# Tuning an antibody against a bacterial protein

The starting design was an antibody Fv against a thiamine pyrophosphate enzyme TPP-binding domain-containing protein from a Gammaproteobacteria bacterium.

Target sequence, possibly a single domain: MAAALQGAPEYVVCVDNKGYSASLELHKIYRSVPDVDAARDGDLRVVDESGEDYLFPSRMFEAINVPKRVHSAFQRAASL

Starting design: VH: QVQLQQPGAELVKPGASVKLSCKASGYTFQYLRINWVKQRPGQGLEWIGNILPIYRVTHYNEKFKNKATLTVDTSSSTAYMQLSSLTSDDSAVYYCANLHNSRTYWGQGTLVTVSA VL: DIVMTQAAPSVPVTPGESVSISCRSSKSVPEDDRGLLFYWFLQRPGQSPQLLIYRVSRRASGVPDRFSGSGSGTAFTLRISRVEAEDVGVYYCLQRHKSQYTFGAGTKLELK

Here is the predicted structure of the unmutated complex.
């Protein structure tokens, strides 16, 4: 989907990690950061549980909406 | 055009704290990580830590985690680094930088001089 | 802790000569990781560092094609063909491993 080109979804789930299993965990929820240059290259910039951002092919992810409890949990981790 | 604006110099006394600023313009402040780098006179570059403004996530070099505190003010597009309990070893140039592939920008650095 | 080793602290050169600057990491960069992992910078006297190379081998905008980067795993090289007087300064490698960034100690390029 081209949605990542204008405003990255706030939450994505990894639905495919073939070729990236050392760095990208299948079925894990990530937050994304808008990145026009990455999107031009077919990539999504995602933030893992350590808070570091990485680039992976956007096809590896599916955008999701999360319940408020999940959103709150991500916000508490970011405030560390 | 992207700019990271830093004050040129700070003169501070031993034992005090200083809060260094890095004002960003020319890009969306929230989306690029701000790194802080120390360089003592005649010496190399040393990474201190960074902050990702959109999620306010910080990472520190272990050497500096009790020396430096990184914050941001997104309304003014400004990153801050507070250095505490200053000694002469803290006298250095301090740069802020985005280190994001081709979007890599450096400030001009702030010379901190710790002197009685 | 990652250690980035630039074994040569300085390299004397004659203009027109080609040189290589090496950087070795104590920890390998994952082969499947993309993006923000390895850089070369030049710091000319009295200036801020300037980006030369990102993602191991990509030249930054405005950097002449006589600069090239290569490497993988733990070993990386910056090659400068036909060195010019403006190329003098200190060259630093930088690696990100997970959340940590580590600079090499620098290699000073000097004219003979």
């Amino acid at each position: 989907m081209a949605a990542a080109l204008q405003g990255a979804p706030e939450y994505v789930v990894c639905v495919d990690n073939k070729g990236y299993s050392a760095s990208l965990e299948l079925h894990k929820i990530y937050r994304s950061v808008p990145d026009v240059d990455a999107a031009r290259d077919g990539d999504l910039r995602v933030v893992d549980e350590s808070g570091e951002d990485y680039l992976f092919p956007s096809r590896m992810f599916e955008a999701i909406n999360v319940p408020k409890r999940v959103h709150s949990a991500f916000q508490r981790a970011a405030s560390l | 055009q992207v700019q990271l604006q830093q004050p040129g110099a700070e003169l501070v006394k031993p034992g005090a704290s200083v809060k260094l600023s890095c004002k960003a313009s020319g890009y969306t402040f929230q989306y690029l990580r701000i790194n802080w780098v120390k360089q003592r006179p005649g010496q190399g570059l040393e990474w201190i830590g960074n902050i990702l403004p959109i999620y306010r996530v910080t990472h520190y070099n272990e050497k500096f985690k009790n020396k430096a505190t990184l914050t941001v003010d997104t309304s003014s597009s400004t990153a801050y680094m507070q250095l505490s309990s200053l000694t002469s070893d803290d006298s250095a140039v301090y740069y802020c930088a985005n280190l994001h592939n081709s979007r890599t920008y450096w400030g001009q650095g702030t010379l901190v001089t710790v002197s009685a | 802790d990652i250690v980035m080793t630039q074994a040569a602290p300085s390299v004397p050169v004659t203009p027109g000569e080609s040189v290589s600057i090496s950087c070795r990491s104590s920890k390998s960069v994952p082969e499947d990781d993309r993006g923000l992992l390895f850089y070369w910078f030049l710091q000319r006297p009295g200036q801020s560092p300037q980006l030369l190379i990102y993602r191991v081998s990509r030249r930054a905008s405005g950097v002449p094609d006589r600069f090239s980067g290569s490497g993988s795993g733990t070993a990386f090289t910056l090659r400068i063909s036909r060195v010019e007087a403006e190329d003098v300064g200190v060259y630093y490698c930088l690696q990100r491993h997970k959340s940590q960034y580590t600079f090499g100690a620098g290699t000073k390029l000097e004219l003979k």

Antibody residues carry H: (heavy) or L: (light), and target residues have no prefix. Numbering runs sequentially along each chain. Every structure and outcome here came from computation, with nothing measured in a laboratory.

The heavy chain lay across Val33 and Val47, both chains met the acidic pair Glu52 and Asp53, and CDR-L1 reached toward Tyr20 and Tyr54.

## 1. H:Tyr55Phe, H:His59Tyr and L:Tyr101Met

In CDR-H2, H:Tyr55 rested against Arg31 and Val47 and hydrogen-bonded to the Ser32 backbone, while H:His59 bonded to the Ser50 backbone. L:Tyr101 bonded to Glu52.

Predicted affinity decreased sharply, and no reliable pose emerged. Lost hydrogen bonds may explain this, but no one change could be blamed.

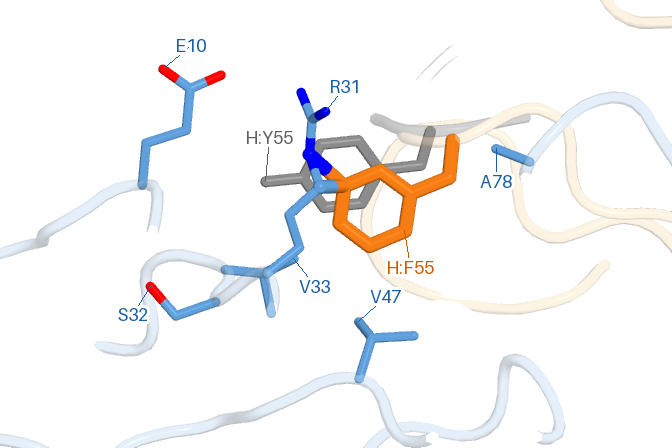
H:Tyr55Phe near Arg31, Ser32 and Val47, with the old side chain gray, the new one orange and target residues blue. Here and below, any dashes link polar atoms that lie close in one sampled model; the description keeps to bonds found in a majority of the models.

## 2. H:Tyr31Asp, H:His100Tyr and H:Arg103Asp

H:Tyr31 in CDR-H1 covered Val33 and Pro34. In CDR-H3, H:His100 hydrogen-bonded to Asp35, and H:Arg103 formed salt bridges with Asp35 and Asp37.

This candidate was predicted to bind far worse and could not be placed with confidence. Adding carboxylates near an acidic patch plausibly contributed.

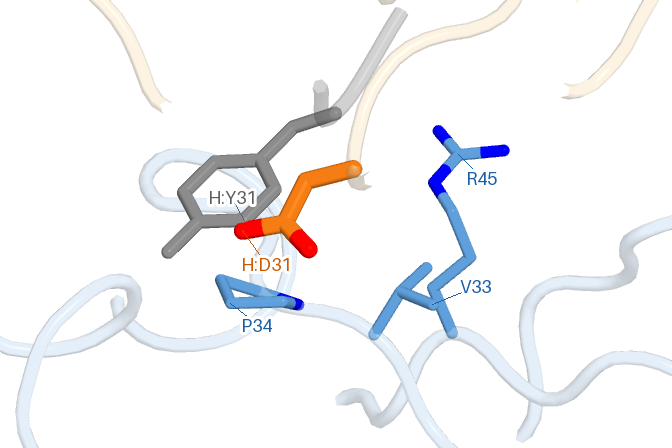
H:Tyr31Asp beside Val33, Pro34 and Arg45.

## 3. L:Leu36Gln

This CDR-L1 leucine had no consistent contact with the target.

Predicted binding was essentially unchanged, and the change was not kept. Neighboring loop contacts rearranged, but glutamine found no partner either, which probably explains the tolerance.

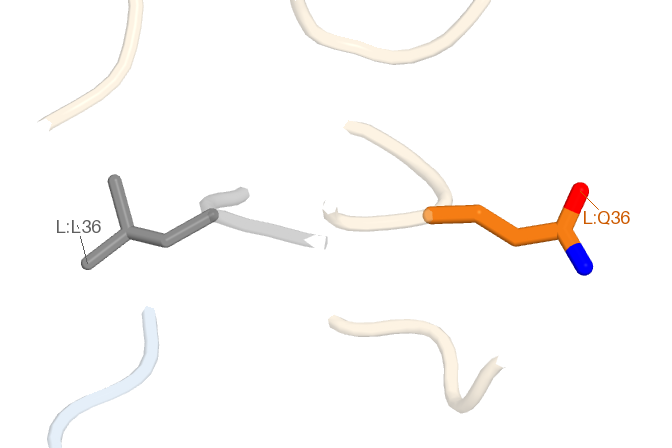
L:Leu36Gln, with the old binder overlaid on the new pose and no target residue close enough to draw.

## 4. H:Arg33Glu

From CDR-H1, H:Arg33 formed salt bridges with Glu52 and Asp53 and hydrogen-bonded to the Gly51 backbone.

Reversing its charge greatly reduced predicted binding and left the pose uncertain. Glutamate would probably repel the acids that arginine had attracted.

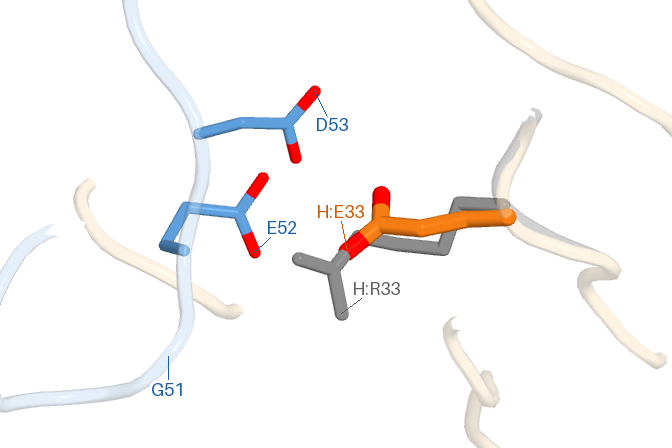
H:Arg33Glu overlaid on the earlier pose, beside Gly51, Glu52 and Asp53.

## 5. H:Ile54Ser

H:Ile54 in CDR-H2 leaned against Val33.

With serine, predicted affinity decreased steeply, and no dependable pose remained. A small polar side chain probably could not replace the hydrophobic cover that isoleucine gave the valine.

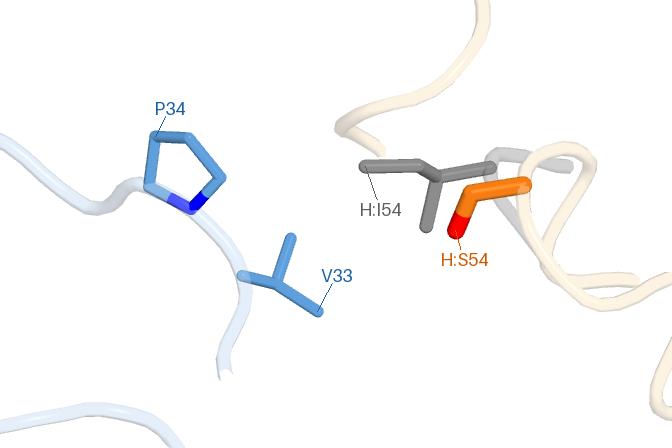
H:Ile54Ser next to Val33 and Pro34.

## 6. L:Arg34Leu, L:Arg96Gly and L:Tyr101Asp

L:Arg34 paired with Asp43 and touched Tyr20 and Pro57. In CDR-L3, L:Arg96 made a salt bridge and L:Tyr101 a hydrogen bond to Glu52.

Predicted binding was reduced. The pose shifted, with L:Leu34 settling against Ser23 and Tyr54 while the other new residues made no lasting contact. Losing positive charge opposite an acidic surface was a likely cause.

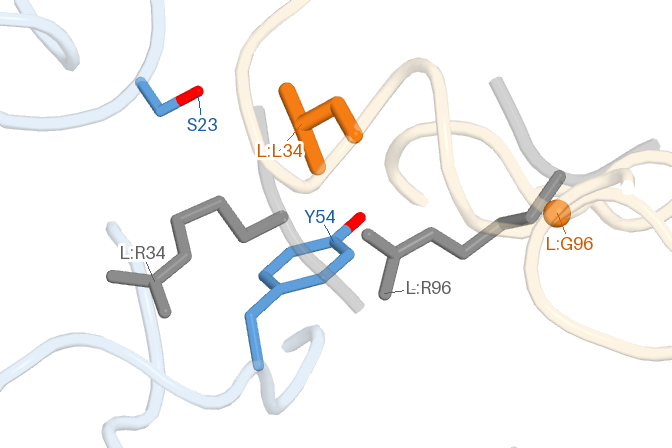
L:Arg34Leu and L:Arg96Gly with Ser23 and Tyr54, the old binder overlaid on the new pose.

## 7. H:Asn101Pro

H:Asn101 in CDR-H3 only grazed Leu55.

Proline was predicted to weaken binding. It made no stable contact, H:His100 left Arg45, and H:Arg103 lost its bridge to Asp35. Proline's restricted backbone may have disturbed how the loop presented these neighbors.

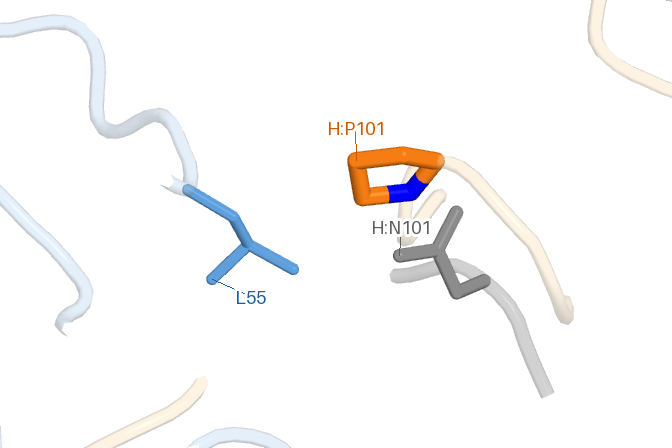
H:Asn101Pro near Leu55.

## 8. H:Tyr55Arg

The tyrosine lay against Arg31 and Val47 and bonded to the Ser32 backbone.

The candidate was predicted to bind much worse, with no trustworthy pose. Arginine probably sacrificed ring packing while bringing a like charge toward Arg31.

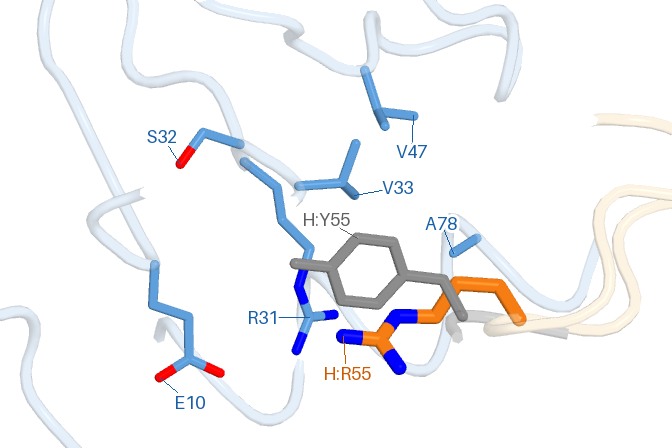
H:Tyr55Arg among Arg31, Ser32, Val33 and Val47.

## 9. L:Asp33Ile

This CDR-L1 aspartate touched Tyr54 and had no salt bridge to the target.

Predicted affinity increased, making this the best design so far. L:Ile33 nestled against Tyr20, Leu55, Phe56 and Pro57 and formed a backbone-to-backbone hydrogen bond with Leu55. Its neighbor L:Asp32 engaged Tyr54 and Leu55. This largely hydrophobic patch apparently suited isoleucine well enough to outweigh losses elsewhere, including the bridge from H:Arg103 to Asp35.

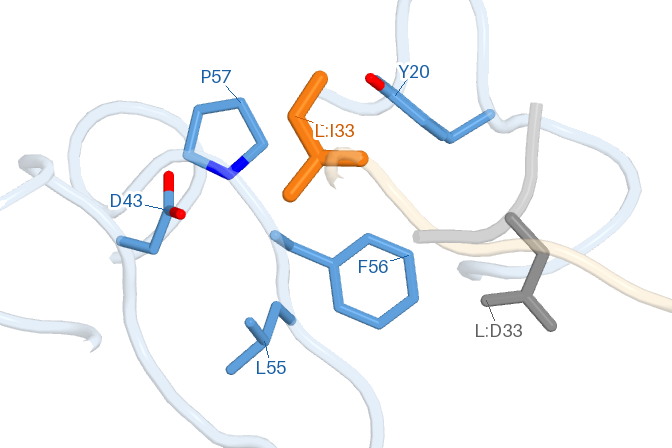
L:Asp33Ile with Tyr20, Leu55, Phe56 and Pro57, the old binder overlaid on the new pose.

## 10. L:Ser99Gly

In the design now carrying L:Ile33, L:Ser99 of CDR-L3 brushed Ser50 and Glu52.

Glycine left predicted binding about the same and was not adopted. Its contacts remained faint, suggesting that the serine side chain contributed little. H:Arg103 regained Asp35 but also approached the positive Arg45.

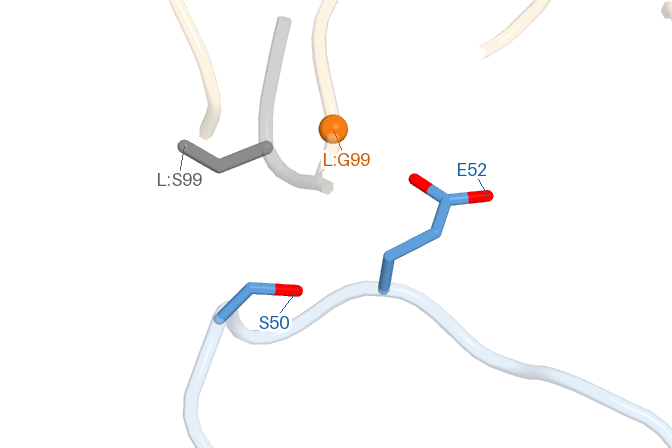
L:Ser99Gly near Ser50 and Glu52.

## 11. H:Tyr55Trp, H:Val57Thr and L:Asp32Ala

H:Tyr55 contacted Arg31, Ser32, Val33 and Val47, and H:Val57 touched Gly51 and Ala78. L:Asp32 hydrogen-bonded to the Leu55 backbone.

Together, the changes were predicted to weaken binding severely. Tryptophan touched Arg31 and Ala78 but lacked the Ser32 bond, although threonine gained one to the Gly51 backbone. Alanine met Tyr20, and L:Ile33 slipped off Tyr20 and Leu55. Disruption at either patch could have been responsible.

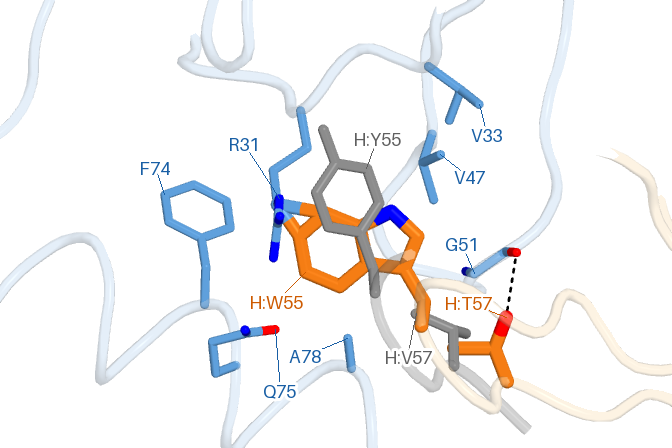
H:Tyr55Trp and H:Val57Thr near Arg31, Val47, Gly51 and Ala78.

## 12. H:Val57Ile, H:His100Gln and L:Leu36Gln

H:Val57 sat against Gly51 and Ala78, H:His100 bonded to Asp35 and touched Arg45, and L:Leu36 had no regular partner.

Predicted binding was improved, and all three changes joined the best design so far. H:Gln100 kept Arg45 and hydrogen-bonded to Asp53 instead, H:Ile57 touched Gly51, and L:Gln36 stayed free. Because L:Leu36Gln alone had been neutral, the heavy-chain changes were the likelier source, perhaps through the new bond, though neither was tested separately.

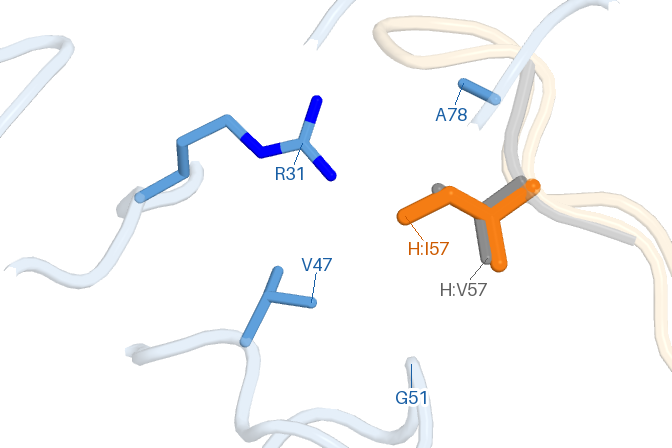
H:Val57Ile with Arg31, Val47, Gly51 and Ala78.

## 13. H:Arg33Tyr, H:Leu52Val and L:Ser99Met

H:Arg33 still bridged Glu52 and Asp53. H:Leu52 lightly touched Val33, Arg45 and Val47, and L:Ser99 skimmed Ser50 and Glu52.

A large decrease in predicted affinity followed, without a credible pose. Losing the arginine's salt bridges would fit candidate 4, although the other changes may have contributed.

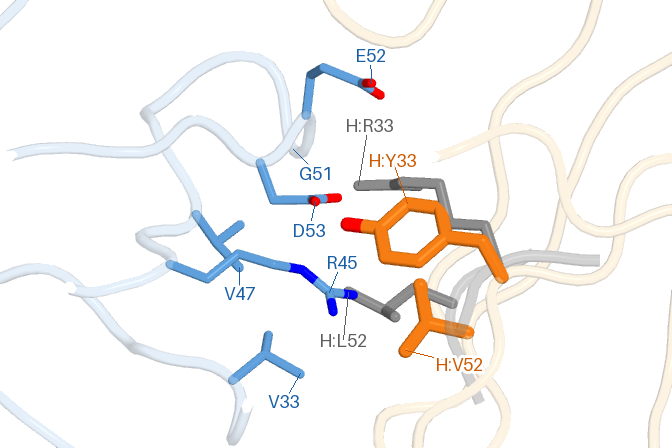
H:Arg33Tyr and H:Leu52Val overlaid on the earlier pose, near Val47, Glu52 and Asp53.

## 14. H:Arg56Asn, H:Gln100Arg and L:Leu37Asp

H:Arg56 scarcely reached Ala78, H:Gln100 bonded to Asp53, and L:Leu37 lay against Tyr54.

This combination was predicted to bind worse. H:Asn56 remained peripheral, while H:Arg100 paired with Asp35 but sat near the like-charged Arg45. L:Asp37 lost Tyr54, and L:Arg96 let go of Asp53. Both repulsion and lost contacts were plausible causes.

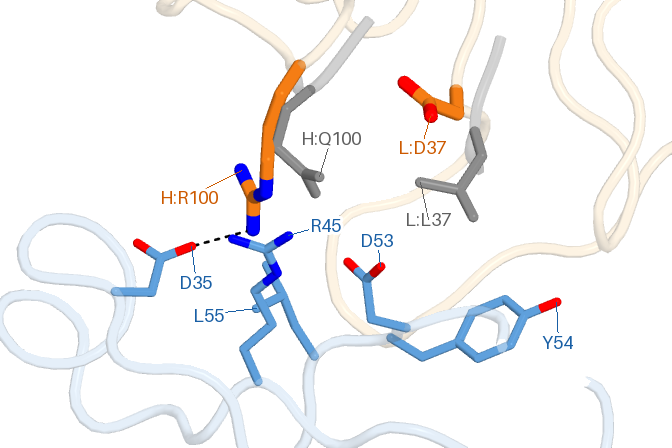
H:Gln100Arg and L:Leu37Asp with Asp35, Arg45, Asp53 and Tyr54.

## 15. H:Tyr55Lys

H:Tyr55 still covered Arg31, Val33 and Val47 and bonded to the Ser32 backbone.

Lysine reduced predicted binding drastically, leaving the pose unresolved. As with arginine, a flexible cation seemed a poor substitute for an aromatic ring beside Arg31.

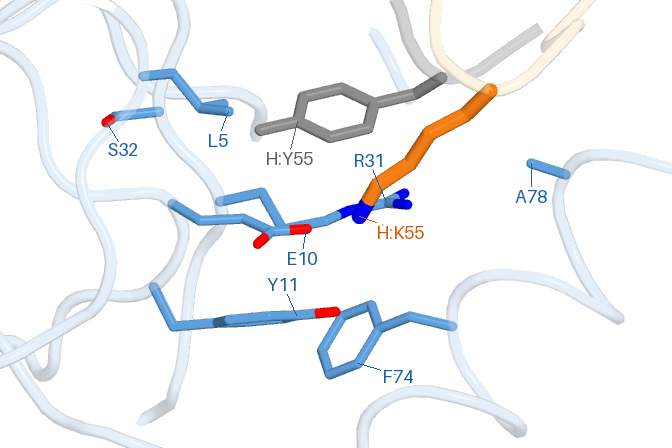
H:Tyr55Lys overlaid on the earlier pose, near Glu10, Arg31 and Ser32.

## 16. H:Ile57Phe, L:Leu37Glu and L:Tyr101Phe

H:Ile57 touched Gly51, L:Leu37 touched Tyr54, and L:Tyr101 hydrogen-bonded to Glu52.

Predicted affinity decreased greatly. H:Phe57 reached Val47 and Ala78, L:Glu37 hardly met Tyr54, and L:Phe101, lacking the hydroxyl, lost Glu52. H:Ile54 also left Val33, so the bulkier H:Phe57 may have displaced its neighbors, but the changes' effects could not be separated.

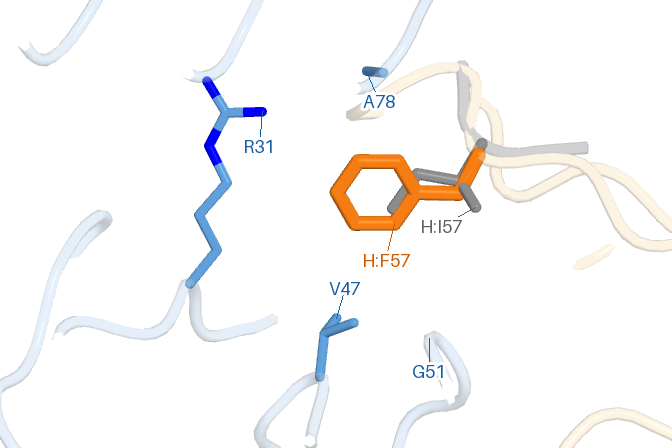
H:Ile57Phe near Arg31, Val47, Gly51 and Ala78.

## The final design and what the target wants

Candidate 12 was the best overall. Carrying H:Val57Ile, H:His100Gln, L:Asp33Ile and L:Leu36Gln, it had a confidently modelled interface and was predicted to bind far better than the start.

Final design: VH: QVQLQQPGAELVKPGASVKLSCKASGYTFQYLRINWVKQRPGQGLEWIGNILPIYRITHYNEKFKNKATLTVDTSSSTAYMQLSSLTSDDSAVYYCANLQNSRTYWGQGTLVTVSA VL: DIVMTQAAPSVPVTPGESVSISCRSSKSVPEDIRGQLFYWFLQRPGQSPQLLIYRVSRRASGVPDRFSGSGSGTAFTLRISRVEAEDVGVYYCLQRHKSQYTFGAGTKLELK

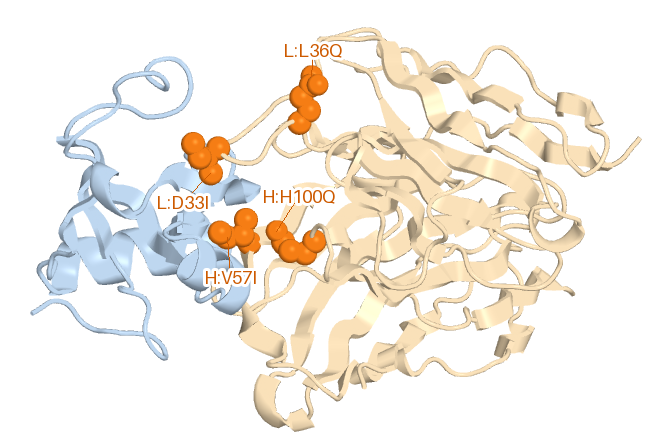
The final complex, with the target pale blue, the binder pale orange and side chains that differ from the start as orange spheres.

The predictions favored positive charge facing the target's acids, together with two patches of hydrophobic packing. Single changes gave the clearest support to H:Arg33 opposite Glu52 and Asp53, to nonpolar H:Ile54 and aromatic H:Tyr55 around Val33, and to nonpolar L:Ile33 against Tyr20 and Leu55 through Pro57.

With less certainty, combined changes favored keeping the salt bridges of H:Arg103, L:Arg34 and L:Arg96, the hydrogen bonds of H:Gln100, L:Asp32 and L:Tyr101, and the aliphatic packing of H:Ile57 and L:Leu37. L:Leu36 and L:Ser99 each tolerated a substitution.

The predictions disfavored acids facing the acidic patches, a cation replacing H:Tyr55, a small polar residue replacing H:Ile54, and proline in place of H:Asn101.